Nanobody variants against a Micrococcales receiver domain protein

The target was the cyclic-phosphate processing Receiver domain-containing protein from Micrococcales.

Target sequence: MVLVDDTRDFKDGRPAVTARTSAEAVALLQRLDRTTIDELWLDYDLGFGDTAQPVVDHLVAAAAYGTPQEVGTIRVHSSNIRHGQRICAELVAAGYPARRSYGAGLFVRARWSPA

Starting nanobody, numbered sequentially along the chain: EVQLVESGGGLVQPGGSLRLSCAASGFTLDSYDYIHWVRRAPGKGEELVARIFIDLGTTYYADSVKGRFTISADISKNTAYLQMNSLRVEDTAVYYCARETPDFDSSGRVEPFYHWGQGTLVTVSS

Predicted starting complex, target first:
């Protein structure tokens, strides 16, 4: 599971590789380009003017080249309704299994994950 | 044999400074790694203090240490650092470094994998 969110972790403590910026997320997706990612969770607003748009653009470009990222599902968990719906539609149009997720109660402010 | 060894802990007065080191052996610090500093105070749980994404050099800090602590890495020495300034009694803890890298669980799911150091004790006391 990969989580792209600038300030939050899953409340239930599920294991996730977490990227806090779009640039970190793209670098991680490139490292994982020959593997299957079970779930990719995207927040749109990543603070300091950063957004998930570069992540979406990377995924769309990869699909256009015929080498899509292998992802079991993409969950867009953003309170930004308009941009969340738009990036979800962009990913679906590129052939990805993307859907909106409206589960703000699934997250807490980031902390070090307990072992 | 992957190993992380913390050093630089000790006794320091409030307002003082220490620099912690995390020397990696058995692997080279990779651009796709995160290095974390985590602390355990007596009778308390673990607290993330700082982390760095090696590739981009992007850094994160707990609110309690922002402006006082600085994480860095020197790839040529295969070592990460935590510079701790303006130390307070509440900073007293065992400090651990940890390497996080993406890996797979037994079900083939992507998850973080951690290598931990043994810790170094920091005591801030008058």
């Amino acid at each position: 599971m990969v989580l792209v969110d600038d300030t939050r972790d899953f409340k239930d403590g599920r294991p996730a590789v977490t990227a806090r910026t779009s640039a970190e997320a793209v670098a991680l997706l490139q490292r994982l380009d020959r593997t299957t990612i079970d779930e990719l969770w995207l927040d749109y607003d990543l603070g300091f003017g950063d957004t998930a748009q570069p992540v979406v653009d990377h995924l769309v470009a990869a699909a256009a080249y015929g080498t899509p990222q292998e992802v079991g599902t993409i969950r867009v968990h953003s309170s930004n309704i308009r941009h969340g719906q738009r990036i979800c539609a962009e990913l679906v149009a590129a052939g990805y299994p993307a859907r909106r997720s409206y589960g703000a109660g699934l997250f807490v402010r980031a902390r070090w994950s307990p072992a | 044999e992957v190993q992380l060894v913390e050093s630089g802990g000790g006794l320091v007065q409030p307002g003082g400074s220490l620099r912690l080191s995390c020397a990696a052996s058995g692997f080279t610090l990779d651009s796709y790694d995160y290095i974390h500093w985590v602390r355990r105070a007596p009778g308390k749980g673990e607290e993330l203090v700082a982390r760095i994404f090696i590739d981009l050099g992007t850094t994160y800090y707990a609110d309690s240490v922002k402006g006082r602590f600085t994480i860095s890495a020197d790839i040529s020495k295969n070592t990460a650092y935590l510079q701790m300034n303006s130390l307070r009694v509440e900073d007293t803890a065992v400090y651990y470094c940890a390497r996080e890298t993406p890996d797979f669980d037994s079900s083939g799911r992507v998850e973080p994998f951690y290598h931990w150091g043994q810790g170094t004790l920091v005591t801030v006391s008058s």

All structures and changes in binding were predicted by computation, and none was confirmed by measurement.

When P102W+R109N was applied to the starting binder, predicted binding went down. In the binder's CDR3 loop, Pro102 had rested against target Val17, Leu28 and Arg31, and Arg109 against target Asp38. Tryptophan may have been too bulky for the first site, while asparagine removed a positive charge beside an acid. The variant could not be placed reliably, so its contacts were unknown.

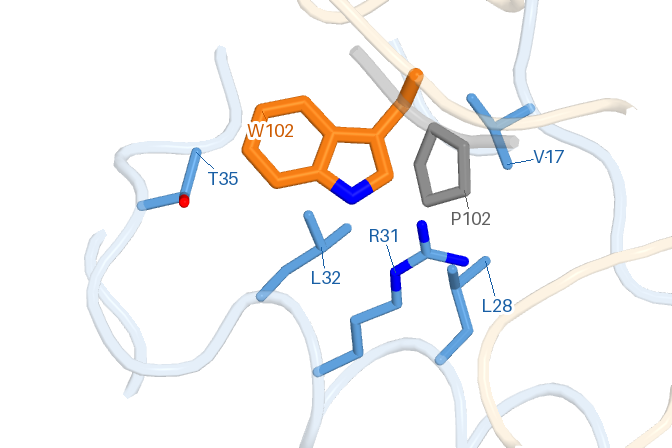
P102W near target Val17, Leu28 and Arg31, with the old side chain gray, the new one orange and target residues blue. In every panel, a dashed line is a polar contact in that particular model; only those that persist from model to model count as bonds in the text.

The F53M+Y114V variant was predicted to bind far worse than the start. Binder Phe53, in CDR2, had lain against target Glu24 and Ala27 on a helix, whereas binder Tyr114 had no steady contact. No dependable structure emerged. Flexible methionine may have covered the helix less well than a flat ring, though the CDR3 swap could also have mattered.

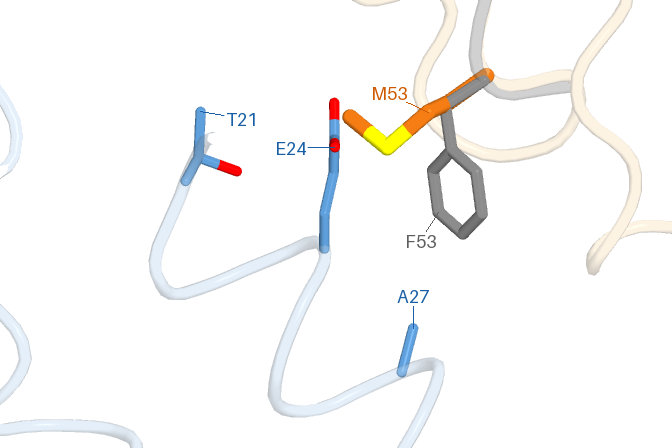
F53M laid onto the earlier pose, beside target Thr21, Glu24 and Ala27.

The complex bearing L56T+V110L+E111D+Y114P was modelled as far looser than the starting one, and its geometry was uncertain. Binder Leu56 had covered target Ala23 and Glu24. Binder Val110 had touched target Ile37 and shared a backbone hydrogen bond with target Met1, while binder Glu111 met target Pro15. Threonine offered less nonpolar surface and proline could have bent CDR3, but no single swap could be blamed.

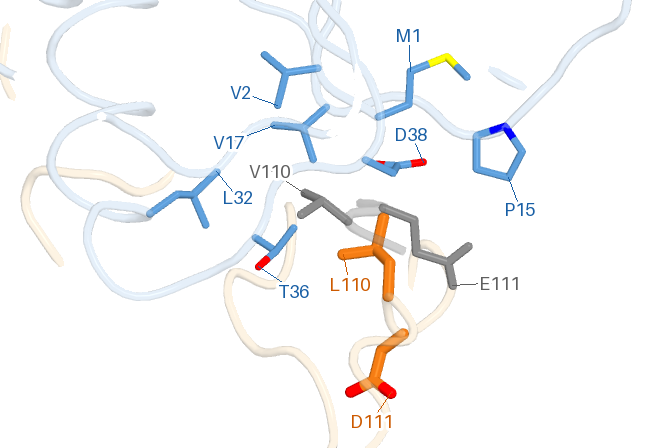
V110L and E111D laid onto the earlier pose, near target Met1, Val2 and Pro15.

Assessed next, V110L+P112Y greatly underperformed the start in the predictions. Binder Pro112 had nestled against target Pro15, Ala16 and Val17, and binder Val110 against target Ile37. Both swaps added bulk, and tyrosine also removed a ring that restrains the backbone. Crowding or a change in loop shape was plausible, although there was no trustworthy structure to show either.

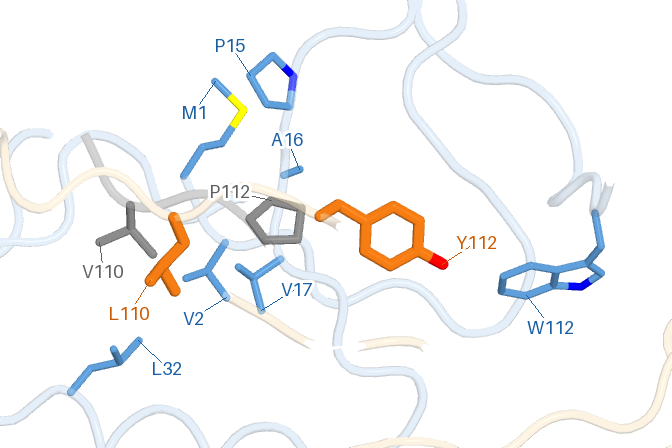
V110L and P112Y near target Met1, Pro15, Ala16 and Val17.

With D55A+F104I applied, computed binding went up, and this became the best design so far. Binder Asp55 had only grazed target Ala27, and alanine made no lasting contact. In CDR3, Ile104 leaned on target Thr35 just as phenylalanine had. The contacts did not explain the gain, though shedding an unpaired charge or fitting a smaller hydrophobic group might have helped.

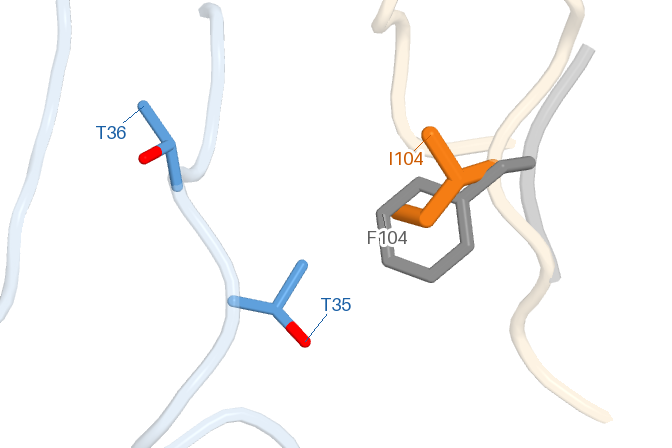
F104I beside target Thr35 and Thr36.

The L56I+E100D variant of that design was expected to bind far worse, and its placement was unresolved. Binder Leu56 had sat against target Ala23 and Glu24, while binder Glu100 brushed target Val17. Both swaps looked conservative, but isoleucine branches closer to the backbone and aspartate is one carbon shorter, so shape or reach may have mattered.

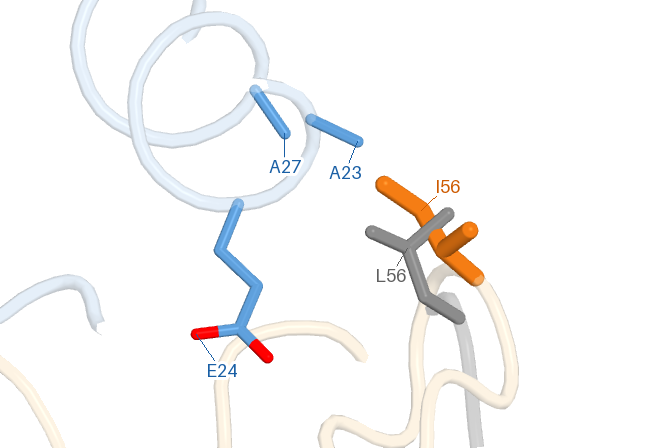
L56I beside target Ala23, Glu24 and Ala27.

The complex bearing P102I+R109G was predicted to be about as tight as with the best design so far, and the swaps were not kept. Binder Ile102 retained proline's contact with target Val17 and traded target Arg31 for Leu32. Binder Gly109 gave up a salt bridge to target Asp38. The binder also shifted, losing contacts near the target's C-terminus while its Tyr34, Phe53 and Val110 gained packing against the helix. These gains and losses may have cancelled.

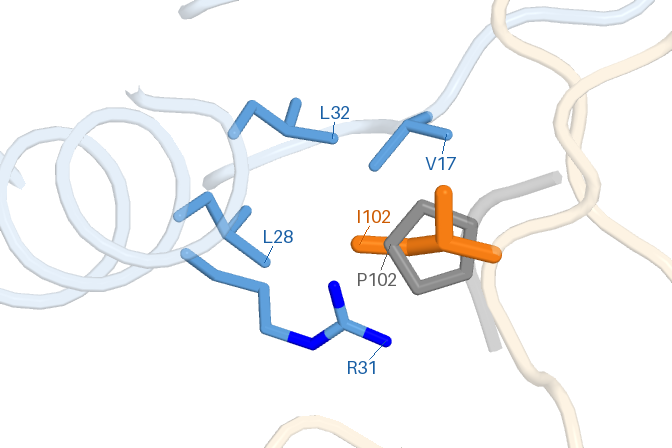
P102I among target Val17, Leu28, Arg31 and Leu32.

On assessment, T101G+G108N outperformed the best design so far in predicted binding, and both swaps were carried forward. Binder Thr101 had hydrogen bonded to target Arg31, whereas glycine merely skimmed target Val17. Binder position 108, previously in faint contact, now hydrogen bonded to the backbones of target Arg34 and Thr36. As the pose shifted, binder Tyr34 moved its hydrogen bond from the backbone of target Thr18 to that of Arg20 and settled against target Ala19 and Glu24. The new seating apparently outweighed contacts lost at target Trp112 and Ala115.

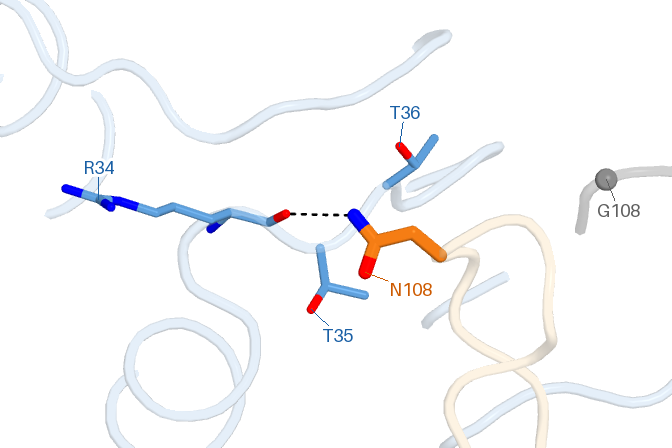
G108N near target Arg34, Thr35 and Thr36, with the old binder laid onto the new pose.

When Y32K+Y34F+R51K+E100K was applied to this new best, predicted binding fell sharply and no clear arrangement emerged. Binder Tyr32 had lain against target Ala27 and Arg31, binder Arg51 had adjoined target Arg20, and binder Glu100 had hydrogen bonded to target Thr18. Phenylalanine lacked the hydroxyl with which binder Tyr34 could bond to target Glu24 and the Arg20 backbone. Lost hydrogen bonds and extra positive charge near target arginines were both possible causes.

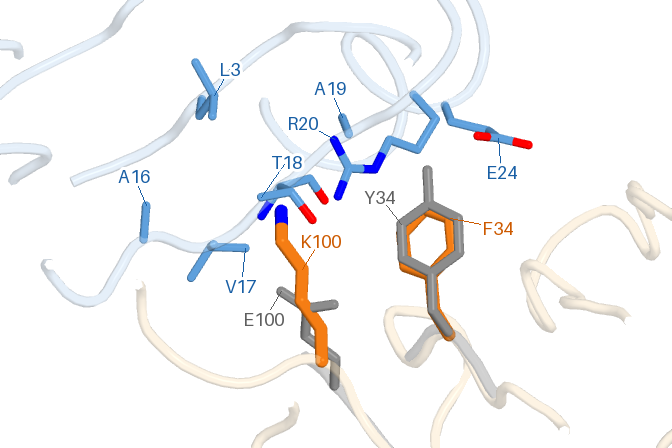
Y34F and E100K laid onto the earlier pose, near target Thr18, Arg20 and Glu24.

The Y32F+L56I+P102R+P112K variant bound far worse than the best design so far, according to the prediction. Binder Tyr32 and Leu56 had lined the target helix. Binder Pro102 had met target Val17 and Leu28, and binder Pro112 target Pro15 through Val17. Long, charged side chains probably suited these nonpolar surfaces poorly, though the new contacts could not be established.

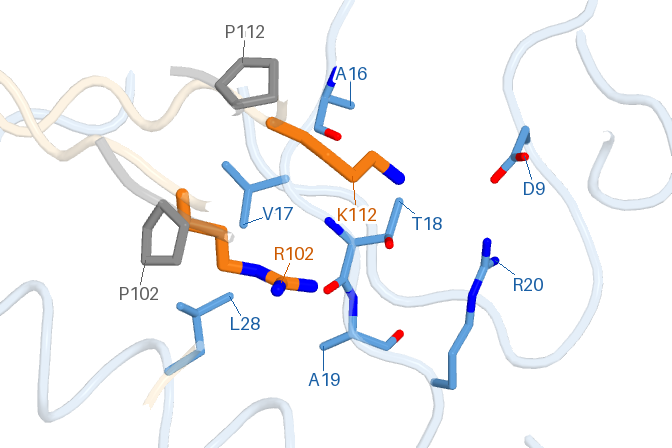
P112K and P102R laid onto the earlier pose, near target Ala16, Val17 and Leu28.

The complex bearing Y34K+T58N+N108G+P112I was computed to be far looser than with the best design so far. Binder Tyr34 and Thr58 had both hydrogen bonded to target Glu24, binder Asn108 had held the target backbone at Arg34 and Thr36, and binder Pro112 had covered the patch around target Ala16. Disturbing two partners of Glu24 may have been costly, but with four swaps and no reliable structure the cause stayed open.

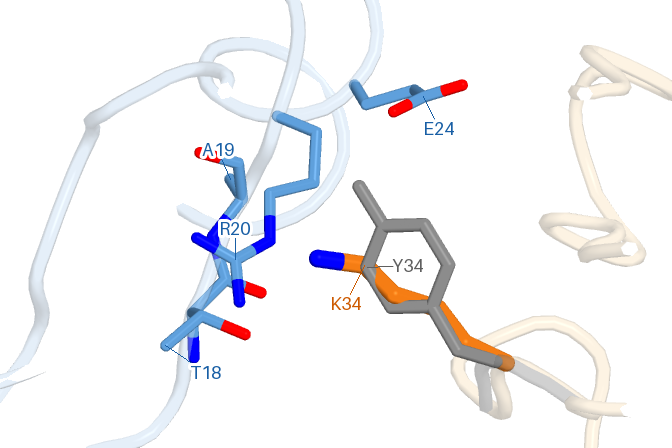
Y34K laid onto the earlier pose, beside target Ala19, Arg20 and Glu24.

Assessed against the best design so far, F53K+G101W fell far short in predicted binding and could not be positioned with confidence. Lysine might have paired with target Glu24, but it removed the binder ring that covered this residue and target Ala27. Tryptophan put the largest side chain where binder Gly101 had none, near target Val17, and may have crowded CDR3.

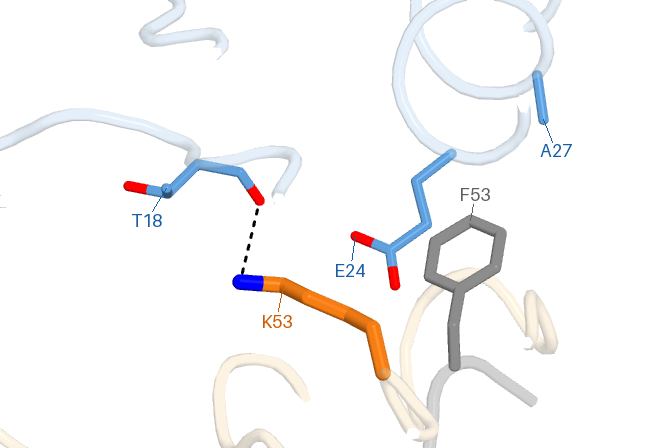
F53K beside target Thr18, Glu24 and Ala27.

With S31A+N108G+V110P+F113V applied, modelled binding went up, giving a new best design so far. Binder Val110 had touched target Leu32 and Ile37. Proline kept both and added target Val2 and Thr35, although valine's backbone hydrogen bond to target Thr36 was lost. Binder Gly108 lost the bond to target Arg34 but kept its own to Thr36, which needed no side chain. Binder positions 31 and 113 made no steady contact before or after. Elsewhere, binder Phe53 reached target Leu28, and binder Glu100 released target Thr18. Broader nonpolar packing plausibly helped, but no swap was tested alone.

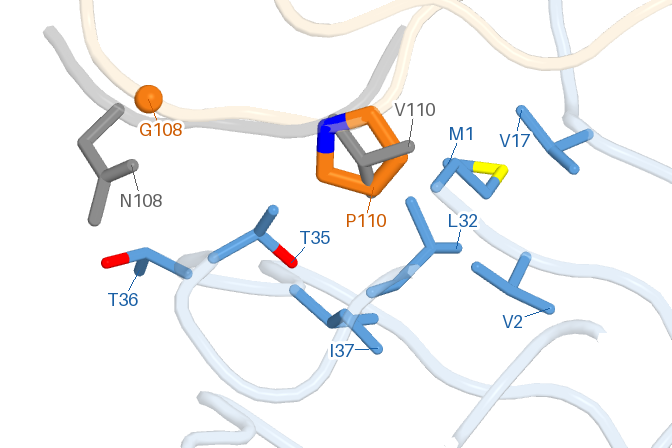
V110P and N108G near target Val2, Leu32, Thr35, Thr36 and Ile37.

The F53W+I104L+G108S+Y114R variant of that design was predicted to bind far worse, with no settled placement. Binder Phe53 had fitted against target Glu24, Ala27 and Leu28, binder Ile104 against target Leu32 and Thr35, and binder Tyr114 against target Trp112. A larger ring, altered branching or a new charge could each have spoiled a fit, and serine may have restricted the binder's backbone where it bonded to target Thr36.

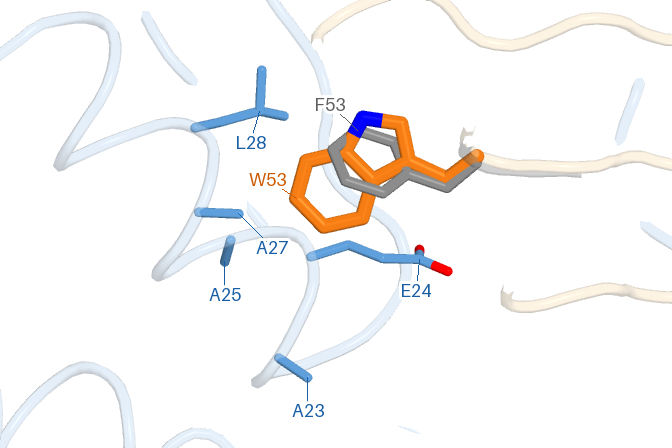
F53W laid onto the earlier pose, beside target Glu24, Ala27 and Leu28.

The complex bearing I104Q+E111F was expected to be far looser than with the best design so far. Where binder Ile104 had pressed against target Leu32 and Thr35, polar glutamine only brushed Thr35. Binder Phe111 grazed target Val17, just as glutamate had. Binder Phe53 lost target Leu28, and binder Gly108 lost its bond to target Thr36. New contacts, including a salt bridge from binder Asp30 to target Arg31, apparently did not compensate.

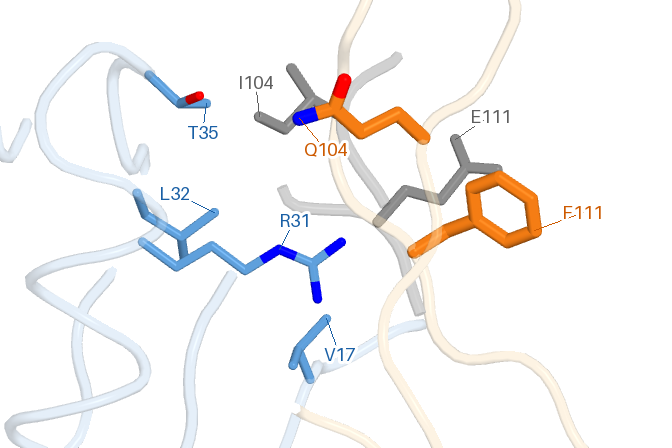
I104Q and E111F near target Val17, Arg31, Leu32 and Thr35.

The best design overall carried S31A+D55A+T101G+F104I+V110P+F113V, with position 108 back at glycine. It was predicted to bind far better than the start, and its interface was modelled with confidence.

Final sequence: EVQLVESGGGLVQPGGSLRLSCAASGFTLDAYDYIHWVRRAPGKGEELVARIFIALGTTYYADSVKGRFTISADISKNTAYLQMNSLRVEDTAVYYCAREGPDIDSSGRPEPVYHWGQGTLVTVSS

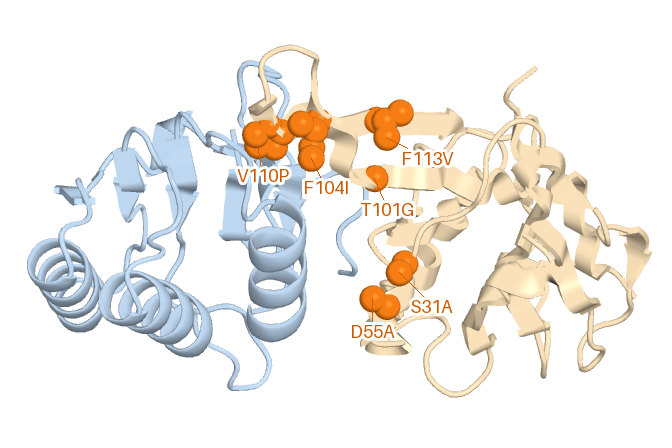
The whole final complex, with the target pale blue, the binder pale orange and side chains that differ from the start as orange spheres.

Along the target helix, the predictions favored aromatic binder residues Tyr32 and Phe53 together with Leu56, and hydroxyl groups at binder Tyr34 and Thr58 to hydrogen bond with target Glu24. In CDR3 they favored compact nonpolar side chains: Pro102 against target Val17 and Leu28, Ile104 and Pro110 around target Leu32 and Thr35, and Pro112 against target Pro15 through Val17. Binder Gly108 supplied a backbone hydrogen bond, and Arg109 a salt bridge to target Asp38, though losing that bridge was tolerated alongside P102I. Binder His36, Val38, Ala98, Glu100, Tyr114 and Trp116 gathered around target Trp112.

The predictions disfavored designs that put bulky or charged residues at binder positions 102 and 112, made position 104 polar, or replaced Tyr34, Phe53 or Leu56, even with similar residues. Because swaps always came in groups, these preferences were firmer for the combinations than for any single position.